Designing a minibinder for a phage head-tail joining protein

An arginine projects from a helix of the target, a phage head-tail joining protein from Rhodobacterales, placing a positive charge beside a patch of leucine and alanine side chains. Next to that helix runs a strand whose backbone is available for hydrogen bonding.

The target sequence is: MSFTIDELRLLKAAYASGVLEVRYDGKVTRYDDGPALLRRIRVVEAELAKEAGQDEPSSLRVTYVGFDRA

The starting design, a minibinder of 83 residues, is: SPPKRLAFELSKGNILRIRAAEREQVAILRRWADEILASGAFSGDEVRAIRVEQGDDAVTITSSTSSELLLRLLDFIAARVRQ

Co-folded model of the target and the binder:
Amino acid sequence: MSFTIDELRLLKAAYASGVLEVRYDGKVTRYDDGPALLRRIRVVEAELAKEAGQDEPSSLRVTYVGFDRA
Amino acid sequence: SPPKRLAFELSKGNILRIRAAEREQVAILRRWADEILASGAFSGDEVRAIRVEQGDDAVTITSSTSSELLLRLLDFIAARVRQ
Repeated sequence: MSFTIDELRLLKAAYASGVLEVRYDGKVTRYDDGPALLRRIRVVEAELAKEAGQDEPSSLRVTYVGFDRA
Repeated sequence: SPPKRLAFELSKGNILRIRAAEREQVAILRRWADEILASGAFSGDEVRAIRVEQGDDAVTITSSTSSELLLRLLDFIAARVRQ
């Protein structure tokens, strides 16, 4: 399954604002909390980085310290 | 709290919708979109490519040019919601 930059941007905007319901191109997703949405964002980032030929799991992004529960 | 009931939707055809539980929240979202578009964060050509429509339960924002423009606007709105 492929992901798009548009979806990643939408998810990040939702995360930044505390919004937990996101609809992208007819696909509806509701998240239980911010950490769940963040985990989805990390998955999407990793898949897009793989498509771009990058191995780094992160770049200049700062992970919330209080959300590292996994 | 009002921000918890928002939903963000991006559809093909460059259509962004921001749904809210209450009409007052929709009106606030509409006002923020207008303020941001007037703020100088977007060029005159970019502003002309964006249409904002206020409905009963959502603000619908469309672009004649790109989804990137809509996502840039959404970033500003999301920052205001956080506050």

All structures here are computed, and so is every judgment that a mutation raises, lowers or preserves binding; nothing is measured.

In the starting model, the binder's first strand pairs with the target's strand, with binder Phe8 and Leu10 making backbone hydrogen bonds to target Glu21, Arg23 and Asp25. The binder's third helix lies along the target's helix, from target Asp6 and Arg9 to Ser17. Each mutant is built from the best design so far, called the current lead, and compared with it.

Here Glu9 to Asp and Glu68 to Trp are examined together. Predicted binding is greatly diminished. In the current lead, binder Glu9 on the first strand rests against target Arg23, and Glu68 on the third helix forms a salt bridge with target Arg9. The mutant has no reliable bound structure. Asp shortens one side chain, while Trp replaces the other's charge with a bulky ring, and either could be responsible. Neither is kept.

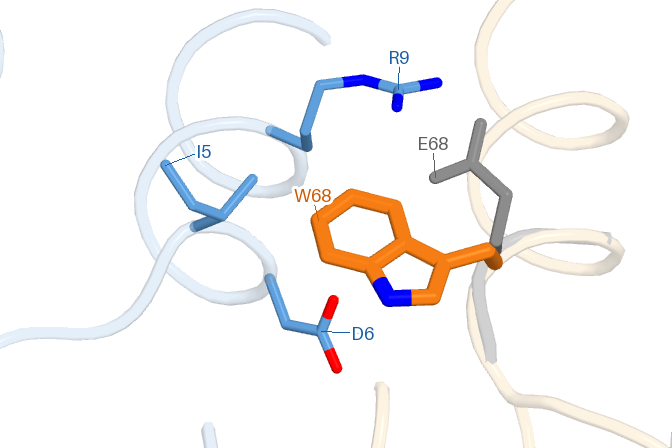
Binder Glu68 to Trp near target Ile5, Asp6 and Arg9, with the old side chain gray, the new one orange and target residues blue. Throughout, dashed lines are the polar contacts of just the one model drawn; the text counts only contacts that most of the models share.

After Ala7 to Tyr, the predicted affinity is far lower. Binder Ala7 sits on the first strand against target Glu21, whereas the Tyr mutant cannot be placed on the target with confidence. A large aromatic ring may be hard to accommodate beside the paired strands, and the mutation is dropped.

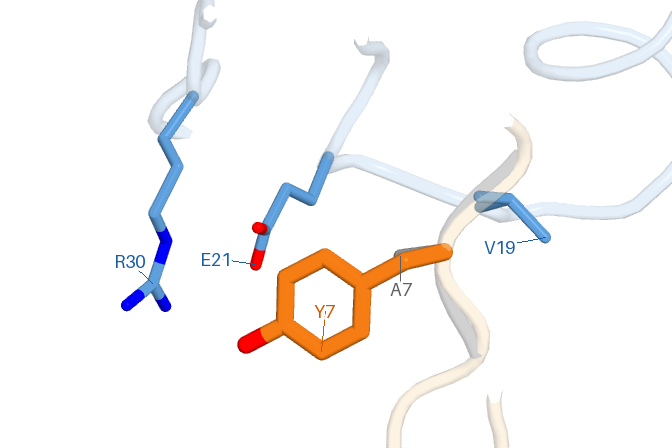
Binder Ala7 to Tyr, overlaid on the earlier pose, with target Val19, Glu21 and Arg30.

With Phe8 to Leu and Ala38 to Asp, computed binding comes out much weaker than for the current lead. Binder Phe8 nestles against target Ala13, Ala14 and Val19, while Ala38, on the binder's first helix, has no lasting contact with the target. No dependable complex emerges for the mutant. Leu may cover the hydrophobic patch less fully than a ring does, but Asp could also disturb the binder's own fold. Both are discarded.

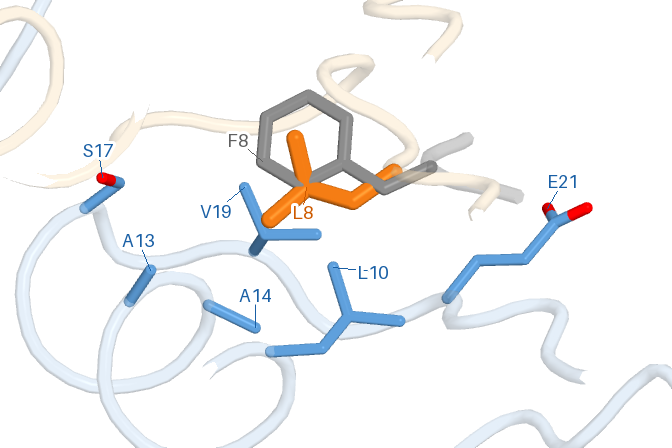
Binder Phe8 to Leu among target Leu10, Ala13, Ala14 and Val19.

With Arg72 to Ile in place, the binder is expected to bind far worse. Arg72, on its third helix, only grazes target Arg9, and the mutant's position on the target is uncertain. So faint a contact does not explain so large a loss. The arginine may support the binder's own structure, and it stays.

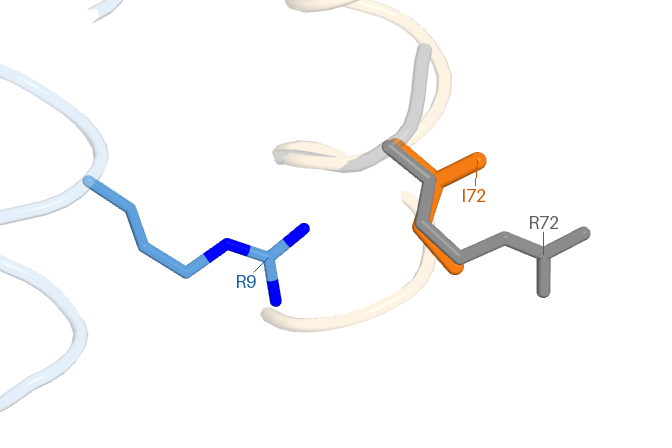
Binder Arg72 to Ile beside target Arg9.

Here Phe8 to Met is examined along with Arg82 to Lys. Modelled binding is sharply diminished. In the current lead, Phe8 covers the target's hydrophobic patch, and Arg82, at the end of the binder's third helix, hydrogen bonds to the backbone of target Ala16. The mutant yields no trustworthy arrangement to compare. Met is more flexible than Phe, and Lys keeps the charge but has less reach than Arg, so either might loosen the fit. The pair is set aside.

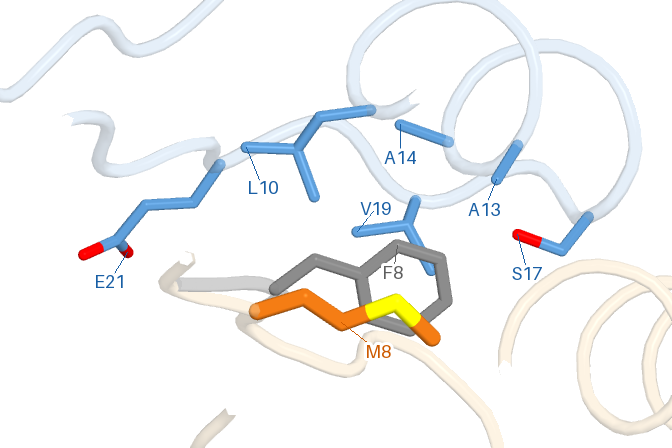
Binder Phe8 to Met, overlaid on the earlier pose, with target Ala13, Ala14, Ser17 and Val19.

After Glu68 to Asp, the predicted affinity is higher. Binder Asp68 keeps the salt bridge to target Arg9 with a side chain one methylene shorter, while binder Asp75 loses its own bridge to that arginine. Perhaps the shorter acid holds Arg9 in a better position, or gives up less freedom on pairing. Losing a salt bridge, then, need not make a design worse. This mutant becomes the current lead.

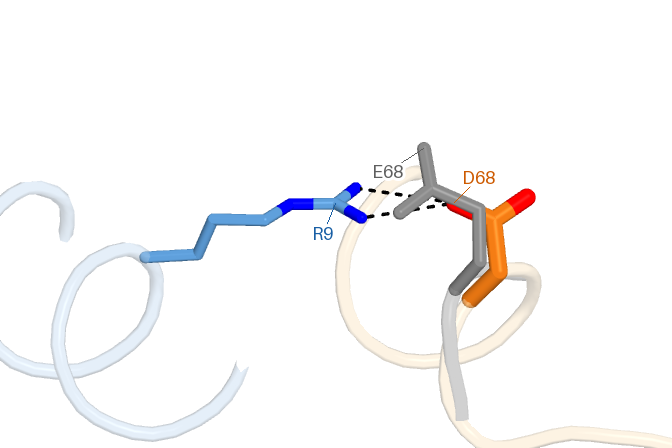
Binder Glu68 to Asp beside target Arg9.

With Leu74 to Phe, computed binding comes out far weaker than for the current lead. Leu74, on the binder's third helix, lies against target Ala13, and with Phe there the model finds no convincing way to dock. Both side chains are hydrophobic, so the likely difficulty is shape, with a rigid ring crowding the space between the helices. Leu74 is retained.

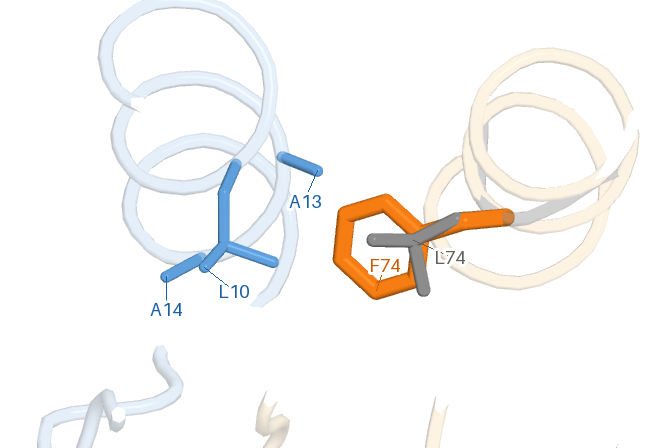
Binder Leu74 to Phe, overlaid on the earlier pose, with target Leu10, Ala13 and Ala14.

With Pro2 to Asn and Ala7 to Ile in place, the binder is expected to bind better. Binder position 2 lies in a loop and makes no persistent target contact in either form. Ile7 keeps the contact that Ala made with target Glu21 and also reaches target Arg23. Elsewhere, binder Lys12 gains a backbone hydrogen bond to target Asp25, and binder Arg19 loses its salt bridge to target Glu21. Ile branches at its beta carbon, which suits a strand, and it may add packing without the length of the Tyr tried earlier. Still, neither mutation is tested alone, so the credit cannot be divided. Both join Asp68 in the current lead.

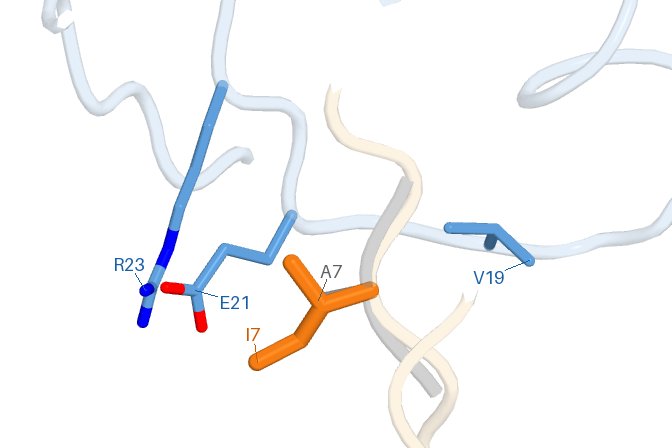
Binder Ala7 to Ile, with the old binder overlaid on the new pose, beside target Val19, Glu21 and Arg23.

Here Leu71 to Ala and Arg72 to Val are examined. Predicted binding is heavily diminished. Binder Leu71 spans target Asp6, Arg9 and Leu10, while its neighbor Arg72 lies at the fringe of the interface. The mutant has no well-defined binding mode. Ala probably leaves a gap between the helices, but Val is a poor helix former, and replacing Arg72 alone has already proved costly in the predictions. Neither mutation is carried forward.

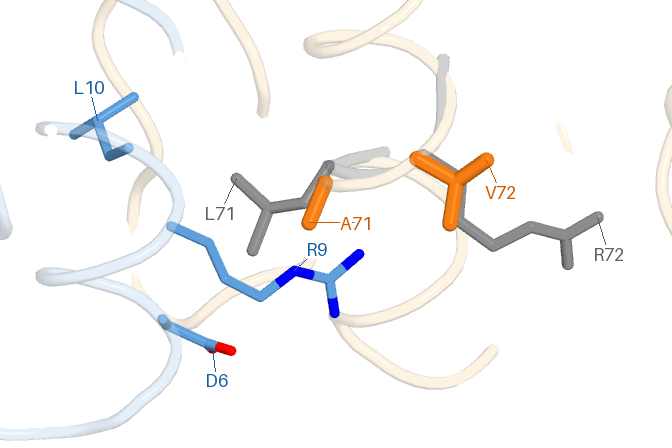
Binder Leu71 to Ala and Arg72 to Val, overlaid on the earlier pose, with target Asp6, Arg9 and Leu10.

After Phe8 to Trp and Glu9 to Trp, the computed affinity is much lower. In the current lead these strand neighbors meet different surfaces, Phe8 the hydrophobic patch and Glu9 target Arg23. The double mutant cannot be positioned reliably. Trp8 may be too large for its space, and Trp9 removes a negative charge next to a positive one. The current lead is unchanged.

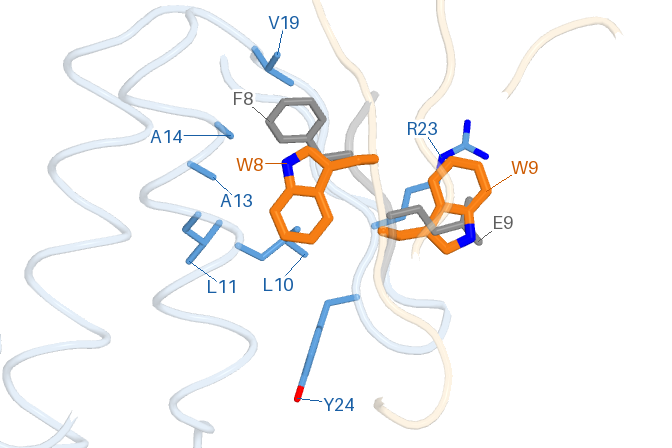
Binder Phe8 to Trp and Glu9 to Trp, overlaid on the earlier pose, with target Ala13, Ala14, Val19, Arg23 and Tyr24.

With Phe8 to Asp and Ser11 to His, modelled binding comes out far weaker than for the current lead. Binder Ser11, also on the first strand, only brushes target Asp25, in contrast to the close packing of Phe8. No credible complex is obtained for the mutant. Burying a carboxylate against alanines and a valine is generally costly because it must shed water without gaining a partner, though His11 may contribute too. Both are dropped.

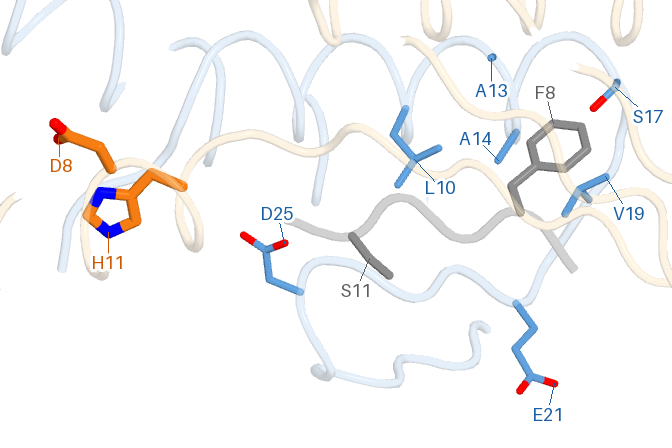
Binder Phe8 to Asp and Ser11 to His, overlaid on the earlier pose, with target Ala13, Ala14, Val19 and Asp25.

With Glu9 to Ile and Ala78 to Val in place, the binder is expected to bind much worse. Binder Ile9 still lies against target Arg23. On the third helix, Ala78 touches target Ala13, and Val78 extends this to Ala16 and Ser17. Binder Phe8 now reaches target Leu10, and binder Arg82 settles against target Ala16, recovering a hydrogen bond to its backbone that the current lead lacks. The bond from binder Lys12 to target Asp25 is lost. The contacts alone do not explain the drop, although the missing charge near Arg23 or a beta-branched residue in the helix might. Added contacts are no guarantee of a better design, and this mutant is not kept.

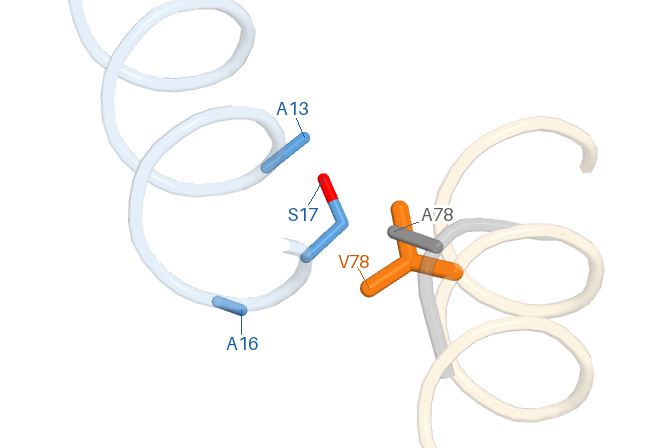
Binder Ala78 to Val with target Ala13, Ala16 and Ser17.

Here Ala78 to Leu is examined on its own. Predicted binding is greatly diminished by it. The methyl group of binder Ala78 meets target Ala13, whereas the Leu mutant has no clear placement. The helices probably approach too closely here to suit a larger side chain, a reading also consistent with the Val mutant. Ala78 stays.

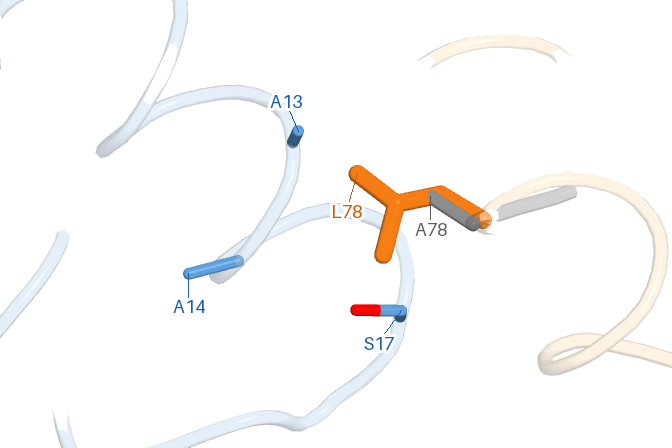
Binder Ala78 to Leu, overlaid on the earlier pose, with target Ala13, Ala14 and Ser17.

After Ser67 to Thr and Leu74 to Val, the modelled affinity is far lower. In the current lead, binder Ser67 hydrogen bonds to target Asp6 and Leu74 contacts target Ala13, but the mutant complex is too uncertain to interpret. Although both mutations look conservative, each puts a beta-branched residue into the third helix, and Val also has less reach than Leu. Their effects cannot be separated, and both are discarded.

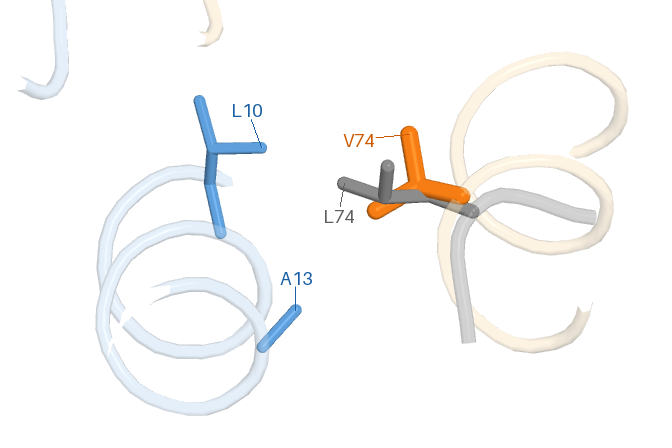
Binder Leu74 to Val with target Leu10 and Ala13.

With Phe8 to Met and Asp68 to Glu, computed binding comes out much weaker than for the current lead. The mutant alters both the ring on the hydrophobic patch and the acid paired with target Arg9, and its docking is unresolved. Returning to Glu undoes an earlier predicted gain, which may account for some of the loss. Met8 again appears in a poor mutant, though again with a partner. Neither is adopted.

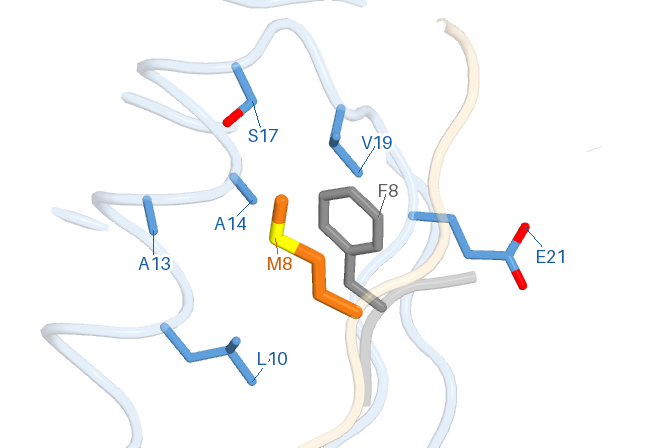
Binder Phe8 to Met among target Leu10, Ala13, Ala14 and Val19.

With Asp68 to Leu in place, the binder is expected to bind far worse. Leu resembles Asp in its branching but cannot form the salt bridge to target Arg9, and the mutant gives no secure bound model. This single mutation suggests that the charge at binder position 68 matters, as well as the length. Asp68 is retained.

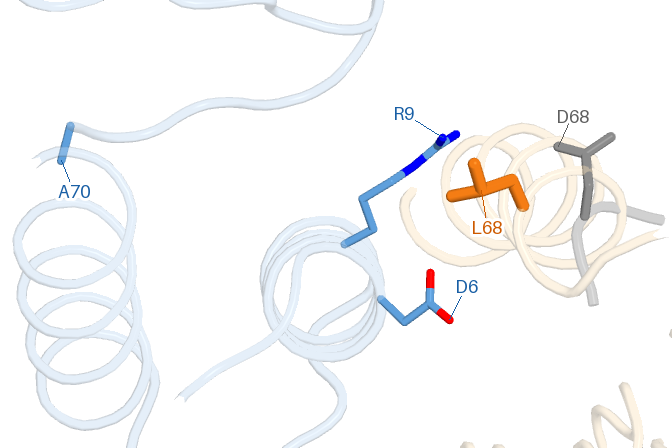
Binder Asp68 to Leu with target Asp6, Arg9 and Ala70.

The best design overall carries Pro2 to Asn, Ala7 to Ile and Glu68 to Asp. It is predicted to bind far better than the starting design, and its interface is modelled with confidence.

Its sequence is: SNPKRLIFELSKGNILRIRAAEREQVAILRRWADEILASGAFSGDEVRAIRVEQGDDAVTITSSTSSDLLLRLLDFIAARVRQ

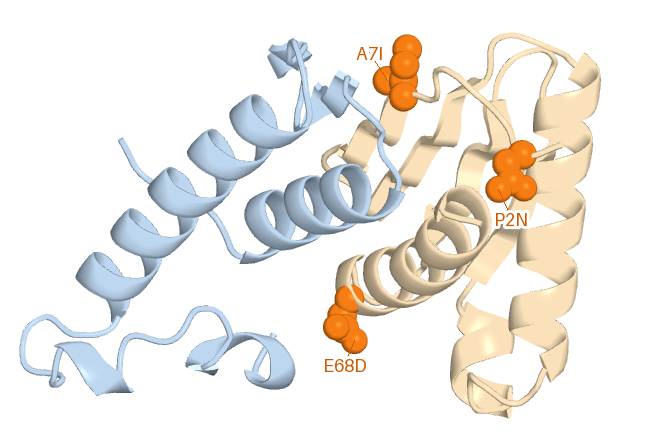
The whole final complex, with the target pale blue, the binder pale orange and the side chains that differ from the start as orange spheres.

The predictions favor a binder that pairs a strand with the target's strand and lays a helix along its helix. On the binder's strand, Phe8 and Leu10 supply backbone hydrogen bonds and hydrophobic packing, with Phe8 against target Ala13, Ala14 and Val19. Every mutant lacking Phe8 fares much worse, although each carries a second mutation. Beside it, the favored design has Ile7, gained together with Asn2, across target Glu21 and Arg23, and it keeps the acidic Glu9 by Arg23.

On the binder's helix, the predictions favor a short acid at position 68 for target Arg9, and Leu74 and a small Ala78 opposite target Ala13. The best design also keeps Ser67 for target Asp6, Leu71 for packing between the helices, and Arg72 despite its marginal contact. The changes to avoid, by these predictions, are Tyr at position 7, Phe at 74, extra bulk at 78, loss of the charge at 68 and, more tentatively, new beta-branched residues in the third helix.